# Designing a minibinder against a diphosphoinositol-polyphosphate diphosphatase

Our target was a diphosphoinositol-polyphosphate diphosphatase from Cryptophyceae.

Target sequence: MQDLLIPPLNFGRVCRGVYRSGFPGKKNFAFLKKLALHSVLNLSEHEYTLETETFFRQNNITWTRLVLQGNKEPLLSSDEEVLSEALCKATADRPLLIHCTKGTHRTGCVVGCLRKLDQWSLTSIFEEYRRYAGTKVHVLDQQFIEFFNPTPRHVELAQRTADER

Starting binder sequence: EEKIVPNPRDLSPEEFLKYLKETFGKEKVKKVLKEFIELVKKQDFDDFEEVEKYFDSLDDRESILFYILYDFLMSDEDIVFELIKKLLNQ

The predicted pose of the binder on its target:
């Protein structure tokens, strides 16, 4: 029988070296190895099991947990700090997996903001958000993305990946 | 040869169920679907111990199928439940 490589829940490719998903686990380890990840960004409140942390260490994968709240207008200053760090990771720590619990809301907010920096239209950004959210679309997530205004810091962080060889 | 399980968002629910039946066999898919639905219906048991016991009772391919069905269900609950009902003749 052929071996199956099982992506984590709601898995997708954001761009070269940046991936998105729900919470990864043991069944995904063989698939995750194929991605040759440098880092993982956990946007959820949940910590990894010892088994998952051991897998990350054995494969030289670093991880960071940055809880994004994402349910208020205007954007909270704490969410701005989380978003700035996520942008930094997405530019400097590739290949990167960005995830939360189900890969819909918090992950979708971060990816949507990355797309804004890549000058995507809001129509295209919301089409992508809805593709991953399915029946779980939240107006507040879309508002979070729409009201995100890139700061000079955000633009600087995004431009640093343009200098990679 | 290693094969990547298709992303449910890239297939219609009918195409994905056909993939599962061709990969795991119709009877194994039906068996695991029945158990999966019963576990989902137990809302007051978000109990990892009970889920882990069921998981431990499955062979390796059945446990993989269970996880894939969980990911599939998360993509579109209403349509997936409707198609599952047709498969199980419920």
């Amino acid at each position: 029988m052929q071996d199956l490589l099982i992506p984590p829940l709601n898995f997708g490719r954001v761009c070269r070296g940046v991936y998105r998903s729900g919470f990864p686990g043991k069944k995904n380890f063989a698939f995750l190895k194929k991605l040759a990840l440098h880092s993982v960004l956990n946007l959820s409140e949940h910590e990894y099991t010892l088994e998952t942390e051991t897998f990350f260490r054995q494969n030289n994968i670093t991880w960071t947990r940055l809880v994004l709240q994402g349910n208020k207008e205007p954007l909270l200053s704490s969410d701005e700090e989380v978003l700035s760090e996520a942008l930094c990771k997405a530019t400097a720590d590739r290949p990167l997996l960005i995830h939360c619990t189900k890969g819909t809301h918090r992950t979708g907010c971060v990816v949507g903001c990355l797309r804004k920096l890549d000058q995507w239209s809001l129509t295209s950004i919301f089409e992508e958000y809805r593709r991953y959210a399915g029946t779980k679309v939240h107006v507040l997530d879309q508002q979070f993305i729409e009201f995100f205004n890139p700061t000079p810091r955000h633009v600087e962080l995004a431009q640093r990946t343009a200098d990679e060889r | 040869e290693e094969k990547i399980v298709p992303n449910p968002r890239d297939l219609s629910p009918e195409e994905f169920l056909k993939y599962l039946k061709e990969t795991f066999g119709k009877e194994k898919v039906k068996k695991v679907l029945k158990e999966f639905i019963e576990l989902v219906k137990k809302q007051d048991f978000d109990d990892f111990e009970e889920v882990e016991k069921y998981f431990d009772s499955l062979d390796d391919r059945e446990s993989i199928l269970f996880y894939i069905l969980y990911d599939f269900l998360m993509s579109d609950e209403d349509i997936v439940f409707e198609l599952i009902k047709k498969l199980l003749n419920q």

Every structure and binding change here was computed, and none was measured.

## Around the target's N-terminal stretch and Arg131

Let's begin with R9W. In its presence, predicted binding appeared diminished. Arg9, in the binder's N-terminal loop, had hydrogen-bonded to target Asn10 and rested against Asn10, Arg131 and Tyr132. Tryptophan kept the last two neighbours but lost Asn10, suggesting that a broad ring could not make up for the polar contact. The starting design remained the incumbent, our best so far.

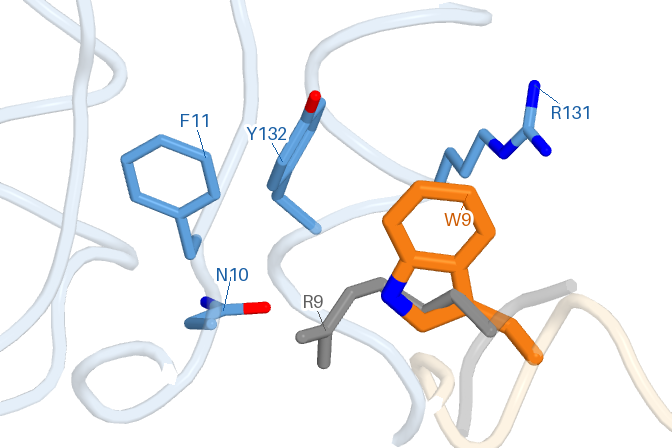
R9W beside target Asn10, Arg131 and Tyr132, with the old side chain gray, the new one orange and target residues blue. Throughout, dashed lines are the polar contacts of just the one model drawn; the text counts only contacts that most of the models share.

Introducing E2R and T23A together greatly decreased predicted affinity. The binder's loop residue Glu2 had lain against target Leu5 and formed a salt bridge with Lys34, while its Thr23, in helix 1, grazed target Leu4. Arginine might have repelled that lysine, but this candidate could not be placed reliably, and neither substitution could be blamed alone.

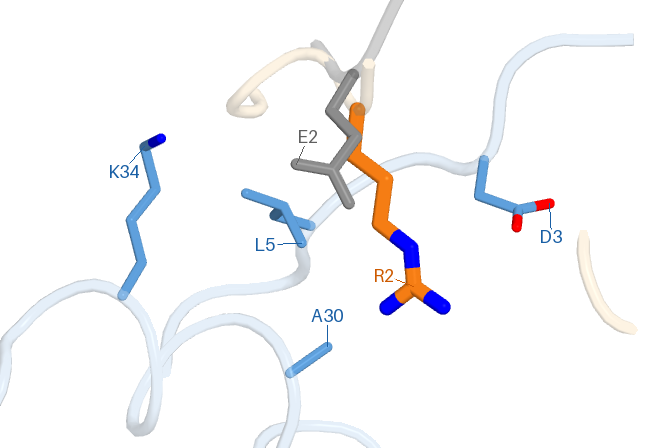
E2R with target Asp3, Leu5 and Lys34.

What K3R, F24V and E77D did, basically, was sharply reduce modelled binding. Binder Lys3 had contacted target Gln2 and paired its backbone with Asp3 and Leu5. Binder Phe24 had leaned on target Leu4, and Glu77, in helix 5, had formed a salt bridge with target Lys136. With no trustworthy structure afterwards, we cannot say which contact gave way.

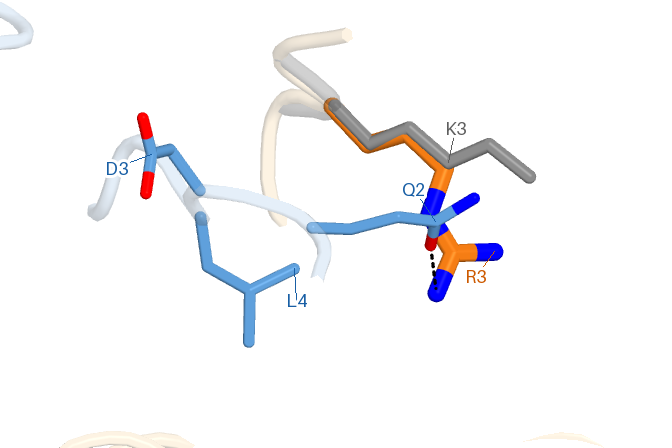
K3R with target Gln2, Asp3 and Leu4.

The Y67A variant showed far poorer predicted binding. Tyr67, in binder helix 4, had done two jobs: packing against target Ile6, Leu9 and Lys27, and hydrogen-bonding to Asn28 and the Leu9 backbone. Alanine has neither ring nor hydroxyl, which probably explains why no dependable complex emerged.

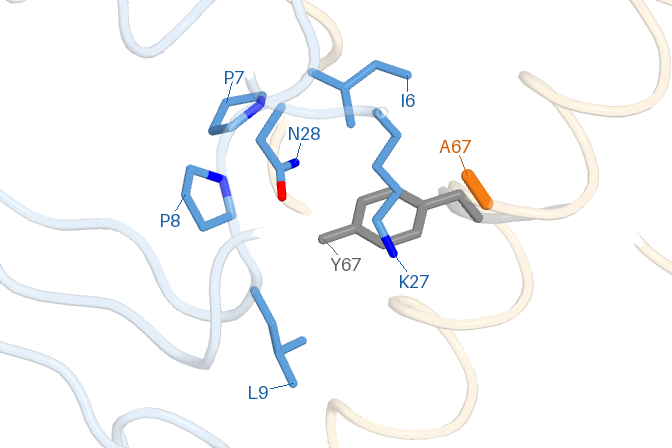
Y67A among target Ile6, Leu9, Lys27 and Asn28.

In the presence of F24I, computed binding appeared greatly diminished. Again the binder's placement became uncertain. Notice that isoleucine is hydrophobic, like the helix 1 phenylalanine that had met target Leu4. The ring's size or shape may therefore have mattered, either at the interface or within the binder's own fold.

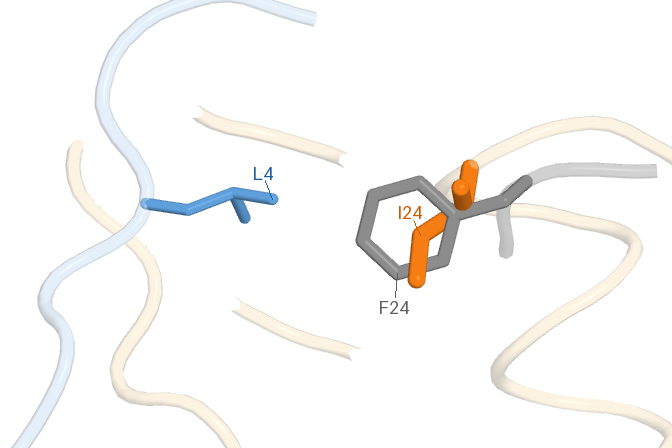
F24I with target Leu4.

Introducing N7D into the binder increased its predicted affinity. Its loop residue Asn7 had hydrogen-bonded to the backbone of target Phe11, whereas aspartate formed a salt bridge with target Arg131. The two side chains are nearly the same size, so the gain plausibly came from setting a negative charge beside a positive one. This candidate became the incumbent.

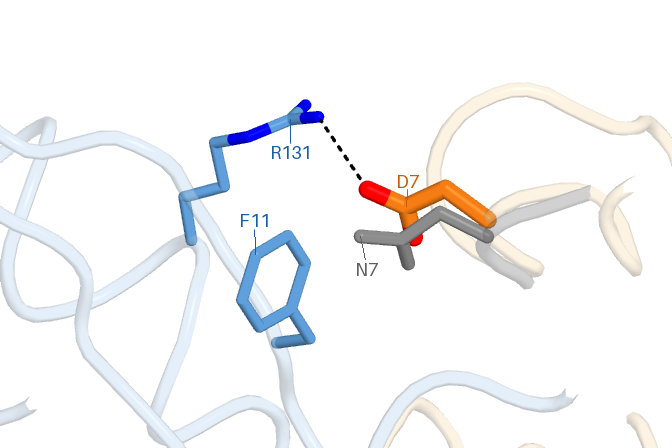
N7D with target Phe11 and Arg131.

What D71Q did, on top of that, was boost predicted binding. In binder helix 4, Asp71 had hydrogen-bonded to the backbone of target Asn10. Glutamine bonded to the backbone of target Pro7 instead and stayed against Leu9, although binder Tyr67 lost its own Leu9 contacts. A longer, neutral side chain that can donate a hydrogen bond may have suited this largely nonpolar stretch. D71Q was carried forward with N7D.

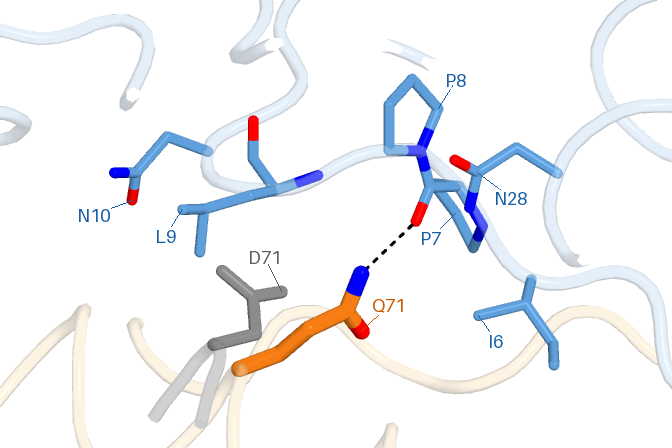
D71Q with target Pro7, Leu9 and Asn10.

## The face of helix 3

The F48H variant showed much poorer modelled binding. In the incumbent, Phe48 of helix 3 nestled against target Phe23, His46 and Thr101. Histidine made no lasting contact with the target. It too is aromatic, but it was probably too small and polar for this patch.

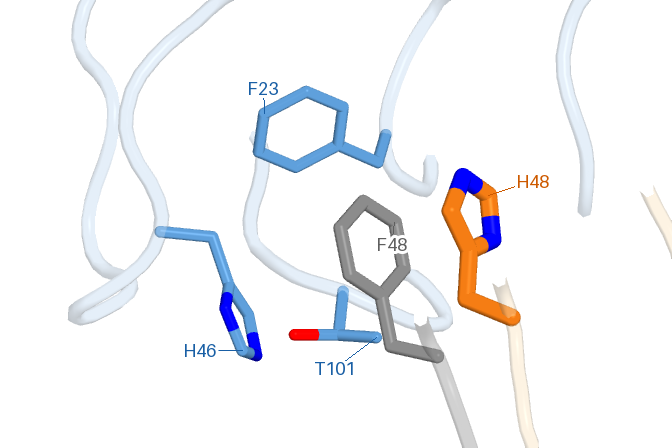
F48H with target Phe23, His46 and Thr101.

With D56Y present, predicted binding appeared much weaker. Asp56, also in binder helix 3, had only brushed target Lys26. Tyrosine hydrogen-bonded to that residue's backbone and lay against both Lys26 and Lys27, so the local contacts did not explain the drop. Farther away, binder Ile4 and Arg9 lost their packing with target Pro7 and Asn10, respectively, hinting that the ring had shifted the binder.

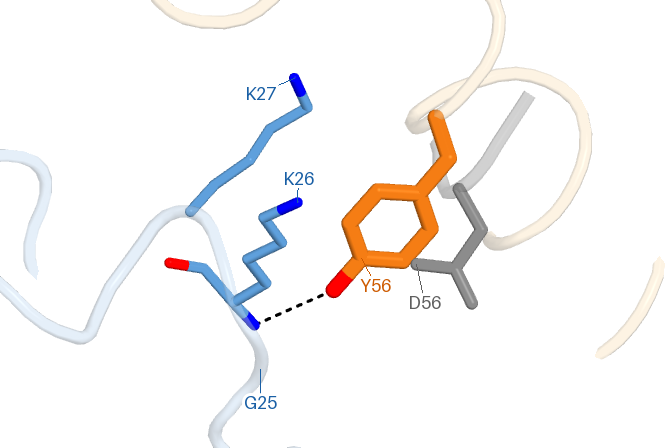
D56Y with target Gly25, Lys26 and Lys27, the old binder laid onto the new pose.

Introducing F48N decreased predicted affinity by a wide margin. Like histidine, asparagine lost the binder's hold on target Phe23, His46 and Thr101. Both polar replacements thus pointed to the same inference: this site favored a large hydrophobic side chain.

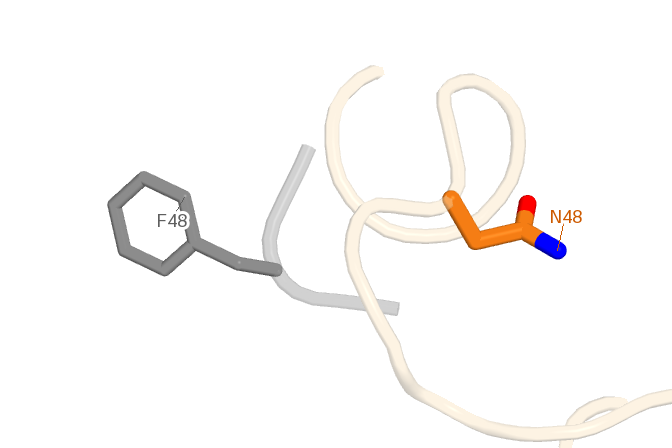
F48N, with the old binder laid onto the new pose and no target residue near enough to draw.

## The target's lysines and first residues

What E2A, D7S and D46E did together was reduce computed binding. Each of these binder loop positions gave up a salt bridge. Ala2 lay against target Asp3 and Leu5 but lost Lys34, Ser7 let go of target Arg131, and Glu46 kept target Lys102 but lost Lys136. A new bridge from binder Asp56 to target Lys26 apparently did not compensate, though the separate costs remained unknown.

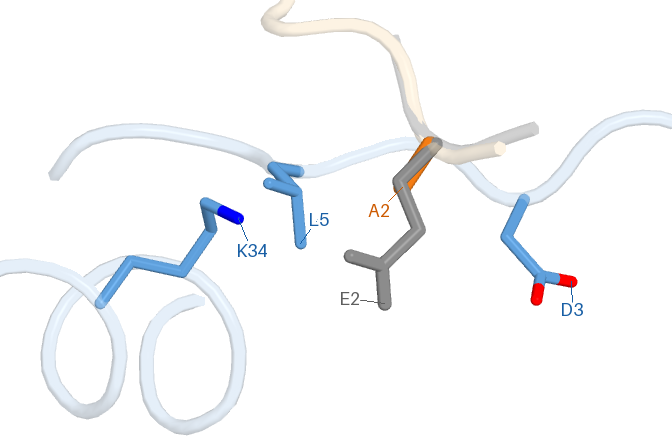
E2A with target Asp3, Leu5 and Lys34.

The F55Y variant showed far poorer predicted binding. Either ring, projecting from binder helix 3, rested on target Lys27. Elsewhere, though, binder Phe48 lost target His46, binder Gln71 lost its bond to target Pro7, and binder Met74 left target Leu9. Accommodating one extra hydroxyl may have disturbed the wider fit.

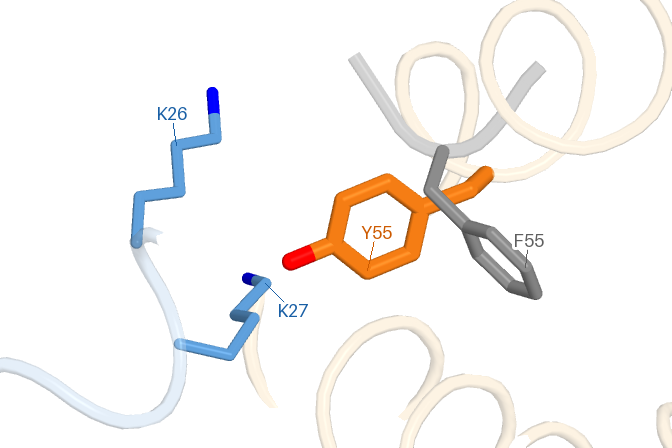
F55Y with target Lys26 and Lys27, the old binder superimposed on the new pose.

In the presence of K3A, F55Y and Y70L, modelled binding appeared greatly diminished. Binder Ala3 preserved the backbone bonds to target Asp3 and Leu5, and Tyr55 still met target Lys27. In helix 4, Leu70 settled against target Leu9, which the tyrosine had only skimmed. These contacts offered little explanation, but F55Y was a reasonable suspect, given its result alone.

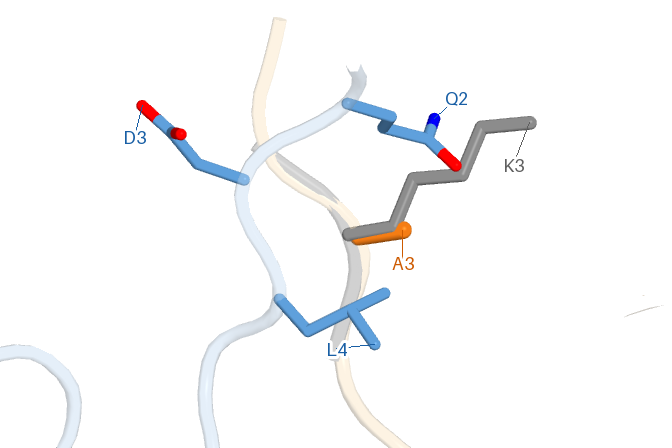
K3A with target Gln2, Asp3 and Leu4.

Introducing Y19F, E27S and E62N increased the binder's predicted affinity. Position 19, in helix 1, grazed target Leu4 before and after, while positions 27 and 62, in helices 2 and 4, had no persistent target contact. The interface gained nothing that would account for the result. Removing two negative charges and a hydroxyl might have acted indirectly, and all three substitutions entered the incumbent.

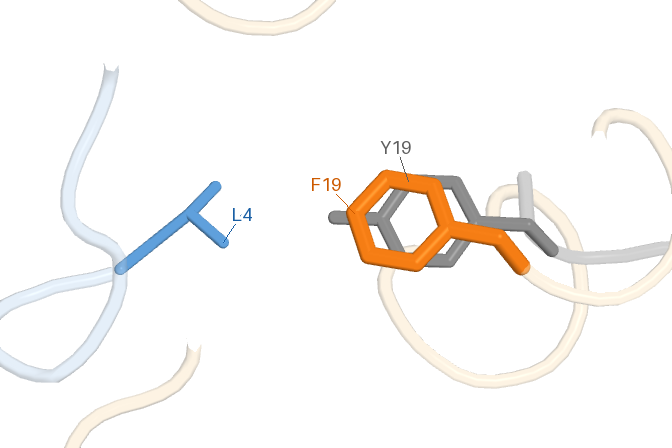
Y19F with target Leu4.

What E2P and Q43V did, basically, was boost predicted binding. Binder Pro2 gave up the salt bridge to target Lys34 and lay against Asp3 as well as Leu5. Binder loop position 43 made no stable target contact either way. Elsewhere, binder Asp56 gained a salt bridge to target Lys26, despite approaching the like-charged Glu51, and binder Ser63 gained a hydrogen bond to target Lys27. Proline may have stiffened the N-terminal loop, but neither substitution was tested alone. Both were kept.

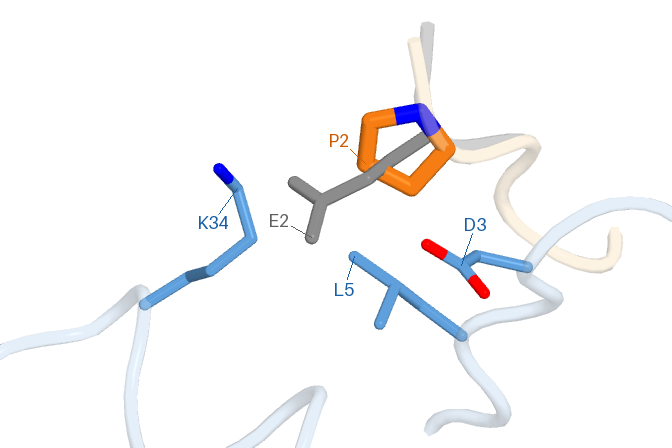
E2P with target Asp3, Leu5 and Lys34.

## Around target Lys102, Lys27 and Asn10

The variant carrying D46F, E49P and L58P showed much poorer computed binding. Binder Phe46 could not replace aspartate's salt bridges to target Lys102 and Lys136. Binder Pro49 lost glutamate's contact with target His46, and loop position 58 went from brushing target Lys27 to brushing Lys26. The lost charge pairing, backbone strain from the prolines, or both could have been responsible.

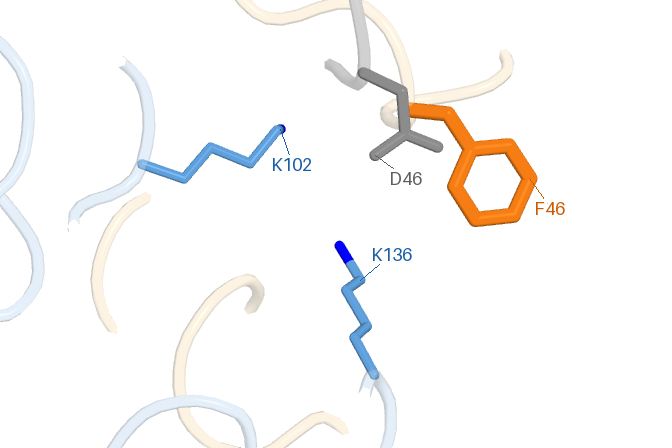
D46F with target Lys102 and Lys136.

In the presence of F45Q, F55H and R61S, predicted binding appeared diminished. Binder loop position 45 stayed marginally in touch with target Lys102, and position 61, in helix 4, lost a faint contact with target Met1. Binder His55 scarcely reached target Lys27, which also lost its hydrogen bond from binder Ser63. A looser grip on that lysine was a plausible cause, though this candidate did not isolate it.

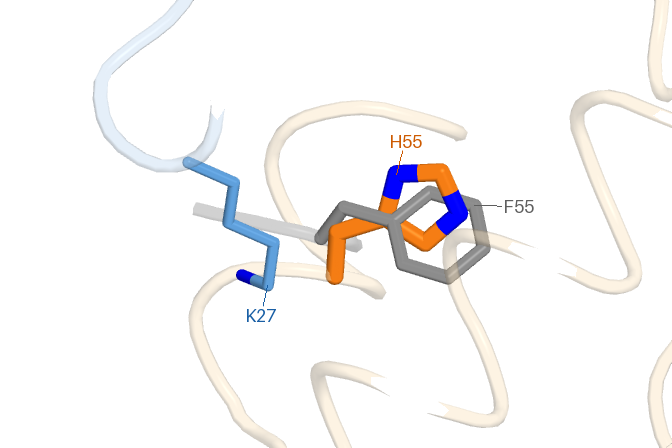
F55H with target Lys27.

Introducing S75I left predicted affinity about unchanged. Ser75, in binder helix 4, had hydrogen-bonded to target Asn10, whereas isoleucine pressed against Leu9 and Asn10. The added packing seemed roughly to offset the lost bond, and the incumbent stayed.

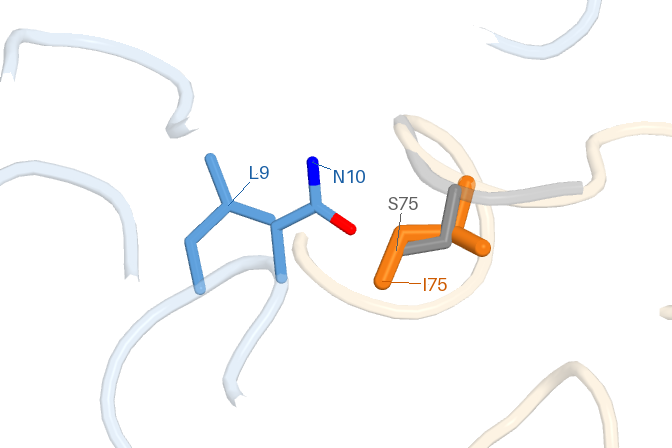
S75I with target Leu9 and Asn10.

## The interface as a whole

The best design overall was the incumbent formed when E2P and Q43V joined N7D, D71Q, Y19F, E27S and E62N. It was predicted to bind far better than the starting design, and its interface was modelled with confidence.

Final binder sequence: EPKIVPDPRDLSPEEFLKFLKETFGKSKVKKVLKEFIELVKKVDFDDFEEVEKYFDSLDDRNSILFYILYQFLMSDEDIVFELIKKLLNQ

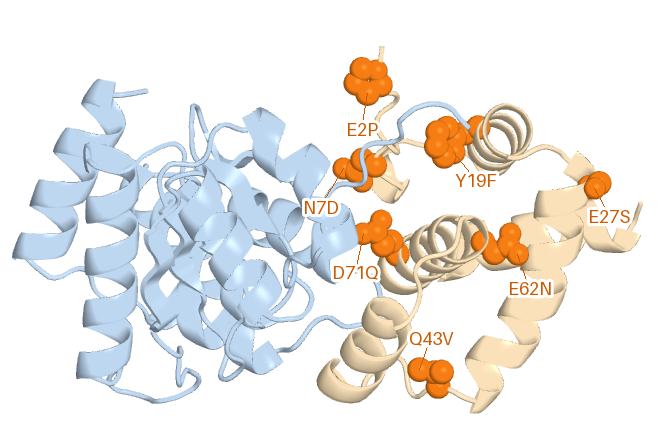
The final complex, with the target pale blue, the binder pale orange and side chains that differ from the start as orange spheres.

So what did this target want from a binder? The predictions favored an extended loop along the target's N-terminal stretch, with binder Lys3 and Val5 making backbone hydrogen bonds and Pro2 and Ile4 supplying nonpolar packing. Beside it, they favored tyrosine at binder position 67, reaching target Ile6, Lys27 and Asn28, and glutamine at 71, reaching the backbone of target Pro7.

They also favored phenylalanine at binder positions 24, 48 and 55, facing the target's N-terminus, its Phe23 patch and its Lys27, respectively. Opposite the target's positive charges, the best design placed acids: Asp7 and Asp10 at target Arg131, Asp46 at target Lys102 and Lys136, and Asp56 at target Lys26. Arginine was preferred to tryptophan at binder position 9, while position 75 accepted serine or isoleucine.

The predictions argued against trimming the binder's Tyr67 or Phe24, making its Phe48 or Phe55 more polar, or putting a bulky ring at position 56. Disturbing the salt bridges of Asp7 and Asp46 also looked unfavorable, although Asp46 was only ever changed alongside other residues.